# Side-chain changes at a nanobody interface with a flavin reductase-like protein

Target, a flavin reductase like domain-containing protein (possibly a single domain of it): MSESGSGSFEALVARLDYPMFLVTTRAGDDTAGCLVGFASQTSINPPRFMIGLSKKNHTFRVARNATHLAVHVVARRQLLLAQLFGSETGDRVNKFDRCAWHGGPEGLPVLDDADAWFVGAIRRRFDLGDHVGHLLEPVAGESPDALDDWITFADVRDLTPGHEA

Starting nanobody: QLQLVESGGGLVQPGGSLRLSCAASGFTFSSRYMAWVRQPHGKGLEYIAQINPDGGSTYYSDSVKGRFTISRDNAKNTLYLQMNSLKPEDTAMYYCAKSMGGPGEREMYKGQGTQVTVSS

In silico complex, binder last:
Amino acid sequence: MSESGSGSFEALVARLDYPMFLVTTRAGDDTAGCLVGFASQTSINPPRFMIGLSKKNHTFRVARNATHLAVHVVARRQLLLAQLFGSETGDRVNKFDRCAWHGGPEGLPVLDDADAWFVGAIRRRFDLGDHVGHLLEPVAGESPDALDDWITFADVRDLTPGHEA
Amino acid sequence: QLQLVESGGGLVQPGGSLRLSCAASGFTFSSRYMAWVRQPHGKGLEYIAQINPDGGSTYYSDSVKGRFTISRDNAKNTLYLQMNSLKPEDTAMYYCAKSMGGPGEREMYKGQGTQVTVSS
């Protein structure tokens, strides 16, 4: 039962499961979106939510000039949508040509197939290493009475990225 | 069967006021987030206000904040938009919009709209 070579932290995080979110944003005429796992509520009062975007991700490059992010919860039946946002970058594929969406609060793309979403104002950015944390203040959103199915890391763990991380 | 019917639009001078109404039927109105969106001629839709199911939480875009008030009467299945201090830039078709609900609902549903024209 040796665990040598993996490290205790690496072994632990590989066993965890957590919600995945589809994040969209807009800066001027530029729109972008990606699948995000580094995400959590970070304050109850005032409500705050943080989204980590990889420094290598096209969405991060657009988000540098954005004021808001839209955060979406999609059900497991929408795995193909999660795969779209988790794979190819916007440089070669416009993801928004391949899914249904509309202009929401602050002009952000809101994905039509999401079961719940919120738009948050970016209040702070934190350099976290290979990701930048975006601290959000929720300003608008929609949630159903019941929300009991969503994509998790386990559902997407084996996705092949469109580009190497 | 789902219907959203906007009314109350018209021609008004700058600085004037209008109150828009939206009669809703065919769904449980009191359980849904509701919104007003508008479309100036030849331009895209602008999301301008949202209200949660019990009316306790609202959102306004910067373009209307302080001048417009969204409200709802769940007993009458009616959404309202009180528009004060109207400007020529507020000229648009105004639509009542139903929230995207739970599983199976795909897009924001909006009615046919009511025209608001602000002209001197």
């Amino acid at each position: 039962m040796s665990e040598s070579g993996s490290g205790s932290f690496e072994a632990l995080v590989a066993r965890l499961d957590y919600p995945m979110f589809l994040v969209t944003t807009r800066a001027g005429d530029d729109t972008a979106g990606c699948l995000v796992g580094f995400a959590s509520q970070t304050s109850i009062n005032p409500p705050r939510f943080m989204i980590g975007l990889s420094k290598k991700n096209h969405t991060f490059r657009v988000a540098r000039n954005a004021t808001h992010l839209a955060v979406h919860v999609v059900a497991r039946r929408q795995l193909l949508l999660a795969q779209l946002f988790g794979s190819e970058t916007g440089d070669r594929v416009n993801k928004f040509d391949r899914c249904a969406w509309h202009g929401g609060p602050e002009g952000l793309p809101v994905l039509d197939d999401a079961d719940a979403w919120f738009v948050g104002a970016i209040r702070r950015r934190f350099d976290l290493g290979d990701h930048v944390g975006h601290l959000l203040e929720p300003v608008a959103g929609e949630s159903p009475d019941a929300l009991d199915d969503w994509i998790t890391f386990a559902d997407v763990r084996d996705l092949t990225p469109g580009h190497e991380a | 069967q789902l219907q959203l019917v906007e009314s109350g639009g018209g021609l008004v001078q700058p600085g004037g006021s209008l109150r828009l109404s939206c009669a809703a039927s065919g769904f449980t109105f009191s359980s849904r987030y509701m919104a007003w969106v508008r479309q100036p001629h030849g331009k895209g839709l602008e999301y301008i206000a949202q209200i949660n199911p019990d009316g306790g939480s609202t959102y306004y875009s910067d373009s209307v904040k302080g001048r417009f008030t969204i409200s709802r009467d769940n007993a009458k299945n009616t959404l309202y938009l009180q528009m004060n201090s109207l400007k020529p830039e507020d000229t648009a078709m105004y639509y009542c919009a139903k929230s995207m609900g739970g599983p199976g609902e795909r897009e924001m549903y909006k009615g046919q709209g009511t025209q608001v024209t602000v002209s001197s």

The site comprised target strands around His102–Pro105, Asp115–Trp117 and Val139–Glu142, with nearby loops bearing Arg77, Glu106, Asp112 and Asp113. In the starting model, binder Tyr33, Tyr47, Gln50 and Tyr59 lay against the strands, while the third complementarity-determining region (CDR3) reached target His102, Asp112, Asp113 and Glu142. Residues are numbered sequentially along each chain, without an antibody numbering scheme.

All structures and effects on binding described here were predicted by computation, and none was measured experimentally.

## The strand face and CDR3

The first design changed binder Tyr33 to Thr and Tyr59 to Phe, and predicted binding was greatly reduced relative to the start, which remained the current lead. Tyr33 had rested on target Gly141, Glu142 and Ser143. Tyr59 had covered target Pro105, Val139 and Ala140 and hydrogen-bonded to the backbone and side chain of Glu106. The variant could not be placed reliably. Losing either the ring at 33 or the hydroxyl at 59 may have been responsible.

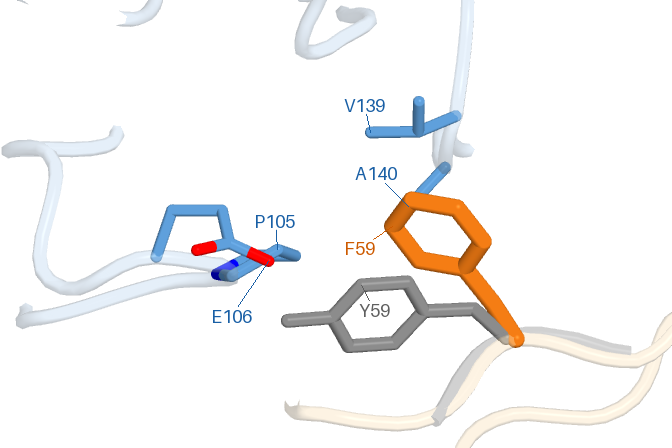
Tyr59 to Phe, overlaid on the earlier pose near target Pro105, Glu106, Val139 and Ala140, with the old side chain gray, the new one orange and target residues blue. Throughout, dashed lines are the polar contacts of just the one model drawn; the text follows the consensus of the predictions, so the two can differ.

Changing binder Met100 to Tyr and Glu107 to His gave a far poorer predicted binder, and neither change was kept. Met100 had lain against target His102 and Asp112, with a backbone hydrogen bond to Glu142, whereas Glu107 had only grazed Asp112. No dependable pose emerged. A rigid ring may have fitted badly in place of flexible methionine, but the two effects were not separated.

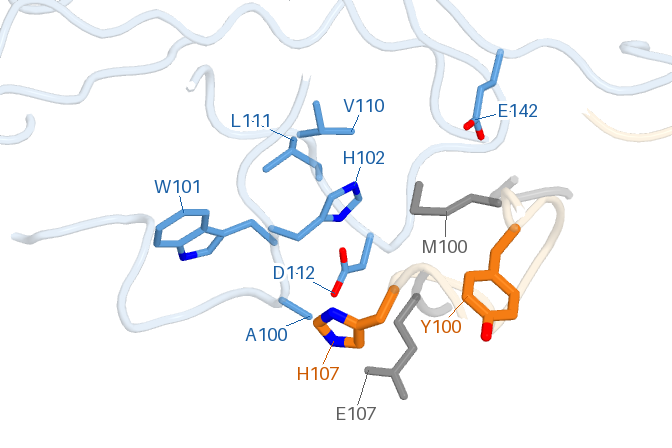
Met100 to Tyr and Glu107 to His, overlaid on the earlier pose near target His102, Asp112 and Glu142.

With binder Glu105 changed to Arg, predicted binding was greatly improved, and this design became the current lead. Glutamate had made marginal contact with target Asp112, while arginine formed a salt bridge with Asp113. The pose also shifted, and binder Arg106 gained hydrogen bonds to the backbone of target Asp112 and Asp115. Reversing the charge probably suited this acidic loop, although the benefit may have come partly from the repositioning.

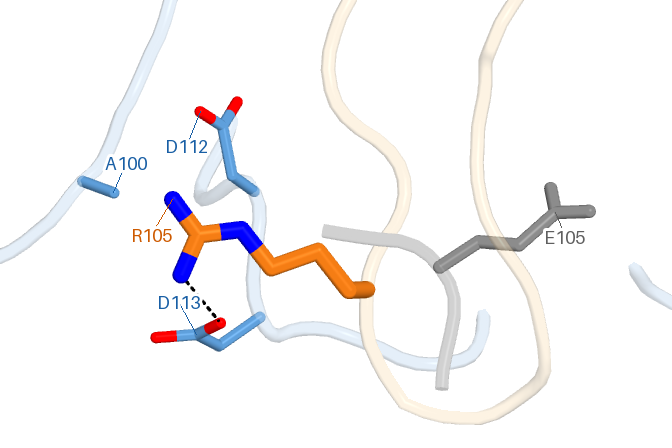
Glu105 to Arg, shown with target Ala100, Asp112 and Asp113.

The change of binder Tyr33 to Val was predicted to be very harmful and was dropped. The tyrosine had covered target Gly141 and Glu142, and the valine variant had no reliable placement. Glycine leaves the strand backbone exposed to a flat ring, and a short, branched side chain probably could not cover that surface.

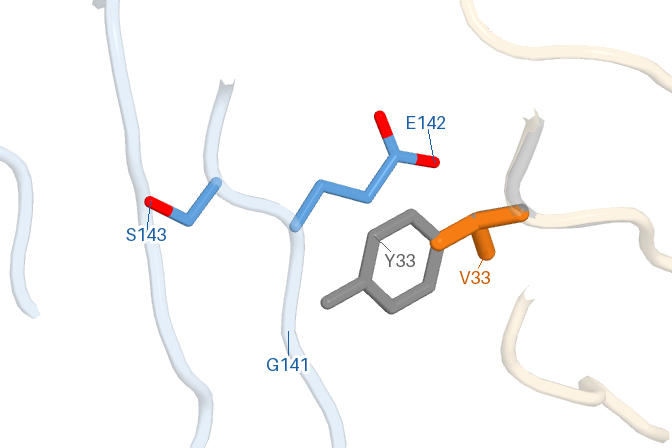
Tyr33 to Val, overlaid on the earlier pose beside target Gly141, Glu142 and Ser143.

A design changing binder Arg106 to Ser outperformed the current lead in silico and replaced it, retaining Arg105. Arg106 had contacted target Asp115 and formed a salt bridge with Glu142. Serine gave these up, kept the main-chain hydrogen bond with target Asp112, and added bonds to the backbone of Ala114. Binder Glu107 also gained a main-chain bond with Asp112. The small polar residue apparently let the two backbones pair more closely, outweighing the lost salt bridge.

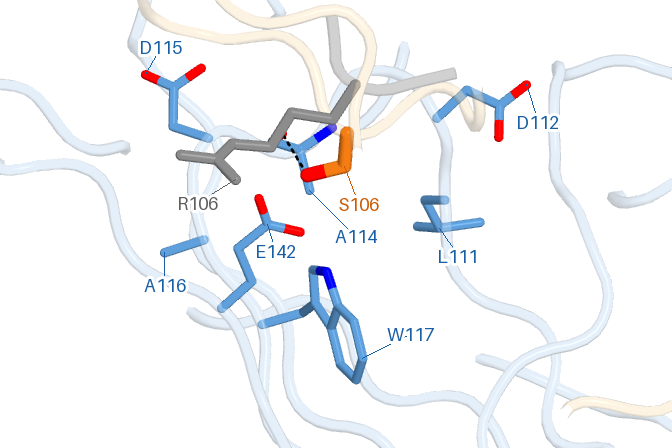
Arg106 to Ser, shown with target Asp112, Ala114, Asp115 and Glu142.

Predicted binding fell sharply when binder Tyr33 was changed to Leu and Ser99 to Ala, so the current lead stood. The changes removed the ring over target Gly141 and Glu142 and the serine that had hydrogen-bonded to Glu142, and the complex could not be modelled with confidence. This agreed with a need for a ring at 33, although the serine may also have mattered.

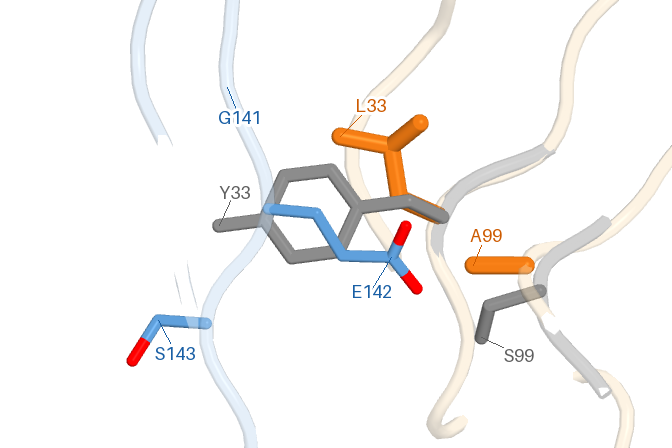
Tyr33 to Leu and Ser99 to Ala, overlaid on the earlier pose near target Gly141, Glu142 and Ser143.

The design combining binder Gln50 to Thr with Met108 to Tyr underperformed severely in silico and was set aside. Gln50 had hydrogen-bonded to the backbone of target Gly141, and Met108 had leaned on target His102. No trustworthy pose was obtained. Threonine may have been too short to reach the strand, or tyrosine too bulky beside the histidine.

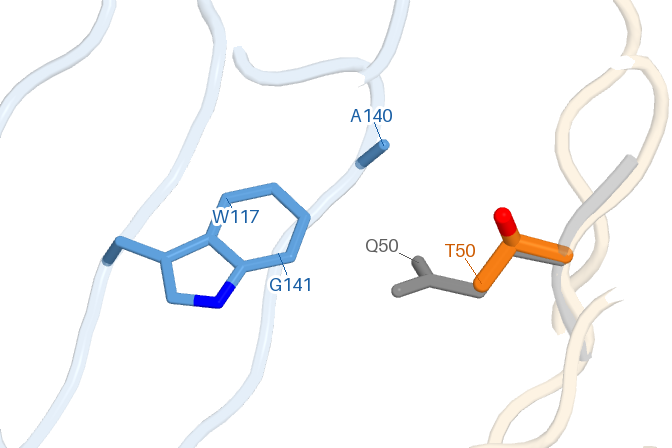
Gln50 to Thr, overlaid on the earlier pose near target Trp117, Ala140 and Gly141.

On its own, binder Met108 to Thr produced a much poorer predicted binder, and methionine was retained. Both residues touched target His102, so the contacts did not explain the size of the loss. The longer, more polarizable methionine may have covered the histidine ring more fully.

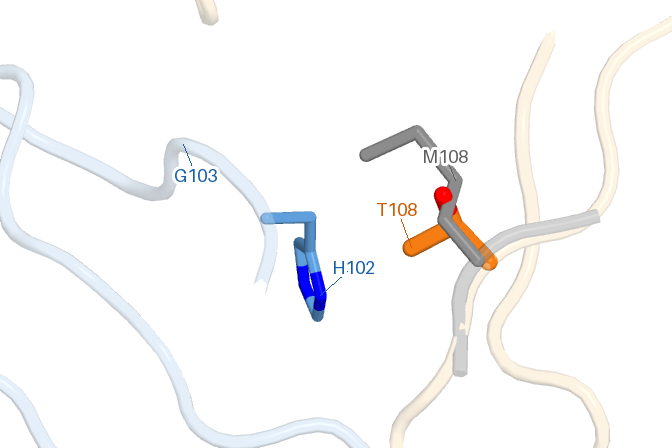
Met108 to Thr, shown with target His102 and Gly103.

## CDR3 along Arg77 and the acidic loop

Binder Ser106 to Phe greatly reduced predicted binding and was not adopted. Serine had sat against target Asp112, hydrogen-bonded to the backbone there and at Ala114, whereas the position of the phenylalanine variant was uncertain. A large ring probably left too little room for the backbones to pair.

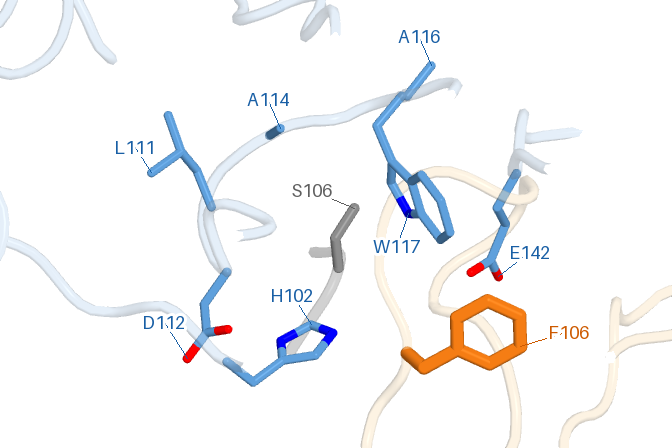
Ser106 to Phe, overlaid on the earlier pose among target Leu111, Asp112, Ala114 and Trp117.

Predicted binding was essentially unchanged by binder Pro103 to Arg, and the current lead was kept. Proline had only brushed target Arg77 and Asp115, while arginine reached target Asp148 to form a salt bridge. An ion pair at the edge of a site may barely repay the cost of desolvating and ordering a long side chain.

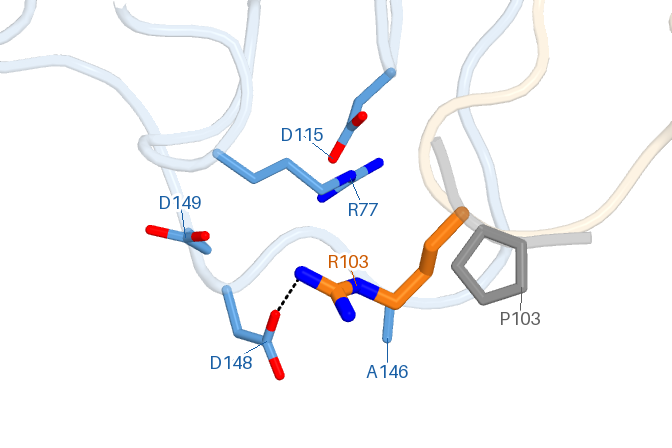
Pro103 to Arg, shown with target Arg77, Asp115 and Asp148.

Together, binder Pro103 to Ser and Glu107 to Lys gave a better predicted binder, and both were carried forward in the current lead. Ser103 made a backbone hydrogen bond to target Arg77, which proline had scarcely touched. Lys107 preserved the packing and main-chain bond with target Asp112 while removing a negative charge from beside that aspartate. The new bond, the relief of repulsion or both could have accounted for the gain.

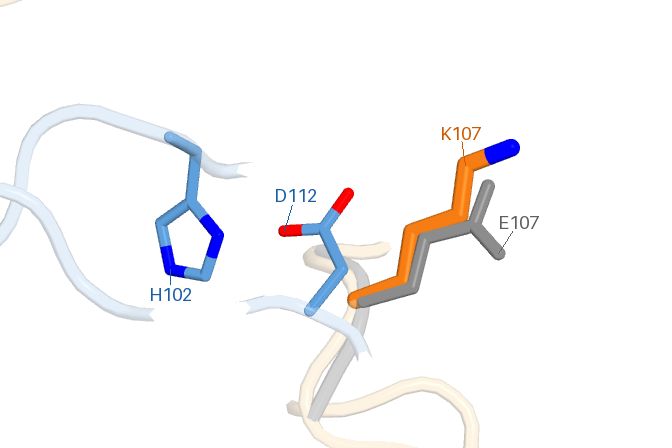
Glu107 to Lys, shown with target His102 and Asp112.

Changing binder Ser103 to Thr was predicted to be harmless but offered no advantage, so serine stayed. Threonine kept the backbone hydrogen bond to target Arg77 and added some packing against it. Because that bond used the main chain, the choice between these side chains probably mattered little.

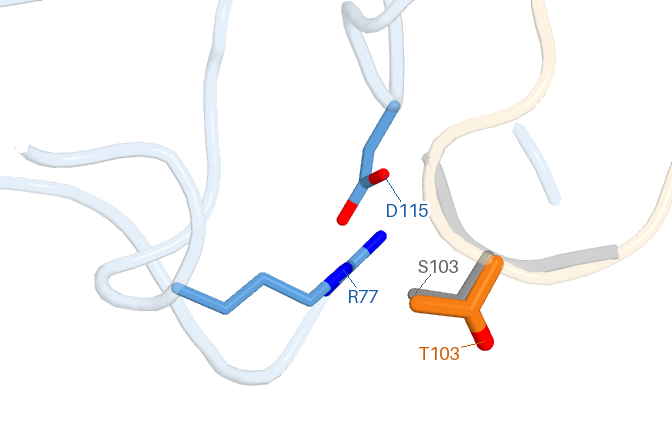
Ser103 to Thr, shown with target Arg77 and Asp115.

The design changing binder Ser106 to Leu underperformed the current lead in silico and was discarded. Leucine touched target Asp112 and the stretch from Ala114 to Trp117, and binder Arg32 gained a salt bridge with target Glu142. The main-chain bond with Asp112 survived, but the hydrogen bonds to Ala114 were lost. Close polar pairing thus seemed more valuable here than broader packing.

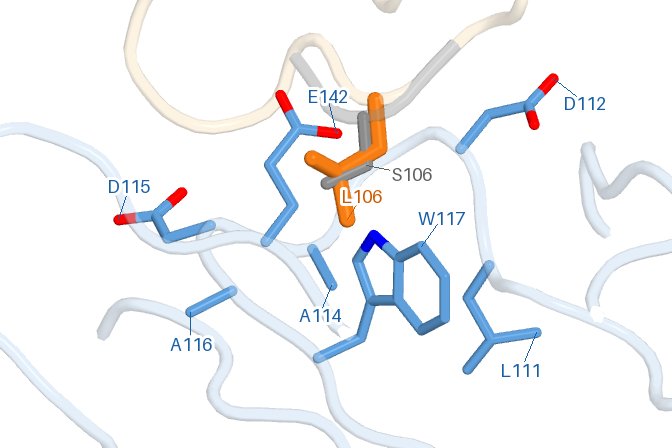
Ser106 to Leu, shown with target Asp112, Ala114, Asp115, Ala116 and Trp117.

## Contacts around Pro105, Asp112 and His102

Binder Tyr59 to Ile was predicted to be strongly harmful, and tyrosine was retained. Its ring had lain across target Pro105, Glu106, Val139 and Ala140, with hydrogen bonds to Glu106, and no reliable pose was found without it. Isoleucine has neither a flat face nor a hydroxyl, and either deficit could have contributed.

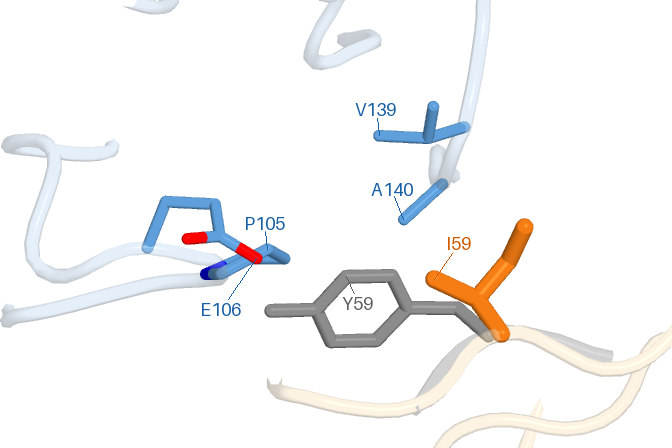
Tyr59 to Ile, overlaid on the earlier pose near target Pro105, Glu106, Val139 and Ala140.

When binder Lys107 was changed to Asn, predicted binding was reduced, and the current lead stood. Both residues lay against target Asp112 and shared a main-chain bond with it, so the contacts offered no explanation. Lysine may have supplied a longer-range attraction to the acidic loop that neutral asparagine lacked.

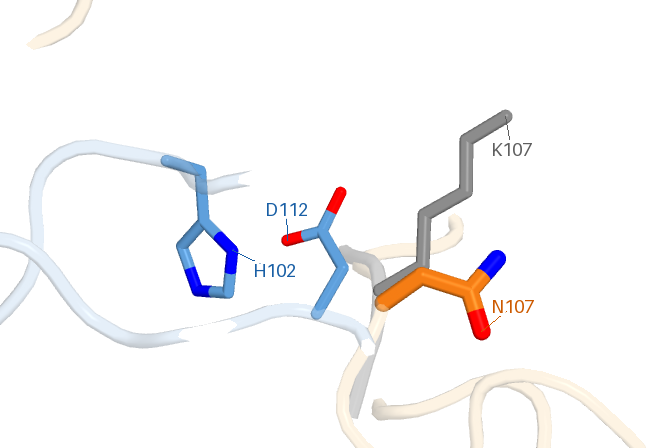
Lys107 to Asn, shown with target His102 and Asp112.

Changing binder Arg105 to Tyr and Met108 to Ser yielded a poorer predicted binder, which was not kept. In the current lead, Arg105 only skimmed target Asp112, Ala114 and Asp115, without its earlier salt bridge. Tyr105 settled against target Asp115 and Pro144, Ser108 still touched target His102, and binder Ser106 gained contact with Ala114. The added packing apparently failed to offset the lost charge, the smaller residue at 108, or both.

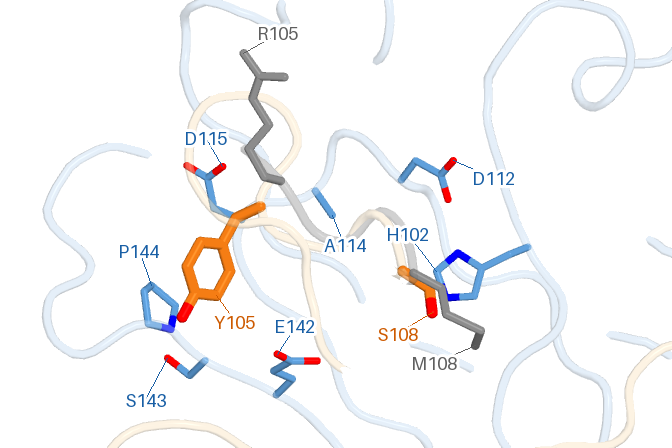
Arg105 to Tyr and Met108 to Ser, shown with target His102, Asp112, Asp115 and Pro144.

## The interface as a whole

The best design carried Pro103 to Ser, Glu105 to Arg, Arg106 to Ser and Glu107 to Lys. It was a far better predicted binder than the start, and its interface was modelled with confidence.

Its sequence was: QLQLVESGGGLVQPGGSLRLSCAASGFTFSSRYMAWVRQPHGKGLEYIAQINPDGGSTYYSDSVKGRFTISRDNAKNTLYLQMNSLKPEDTAMYYCAKSMGGSGRSKMYKGQGTQVTVSS

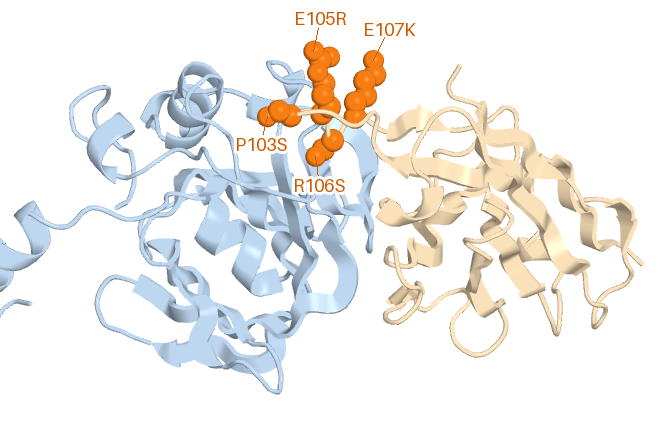
The final complex, with the target pale blue, the binder pale orange and the side chains that differ from the start shown as orange spheres.

On the strand face, the predictions favored tyrosine at binder position 33, over target Gly141 and Glu142, and at 59, beside target Pro105 and Glu106. They also favored methionine at 108, against target His102. Single changes to β-branched residues at these three positions were all predicted to be very costly. Binder Gln50, Ser99 and Met100 were changed only in pairs and Tyr47 was never varied, so their individual importance remained unresolved.

Along the target's acidic loop, the predictions favored a CDR3 that paired with the backbone of Asp112 and Ala114, using a small polar serine at 106 flanked by positive residues at 105 and 107. Binder position 103 tolerated several side chains. The predictions argued against bulk at 106, glutamate at 105 and probably glutamate at 107, and gave no support for trading backbone hydrogen bonds for extra packing or salt bridges.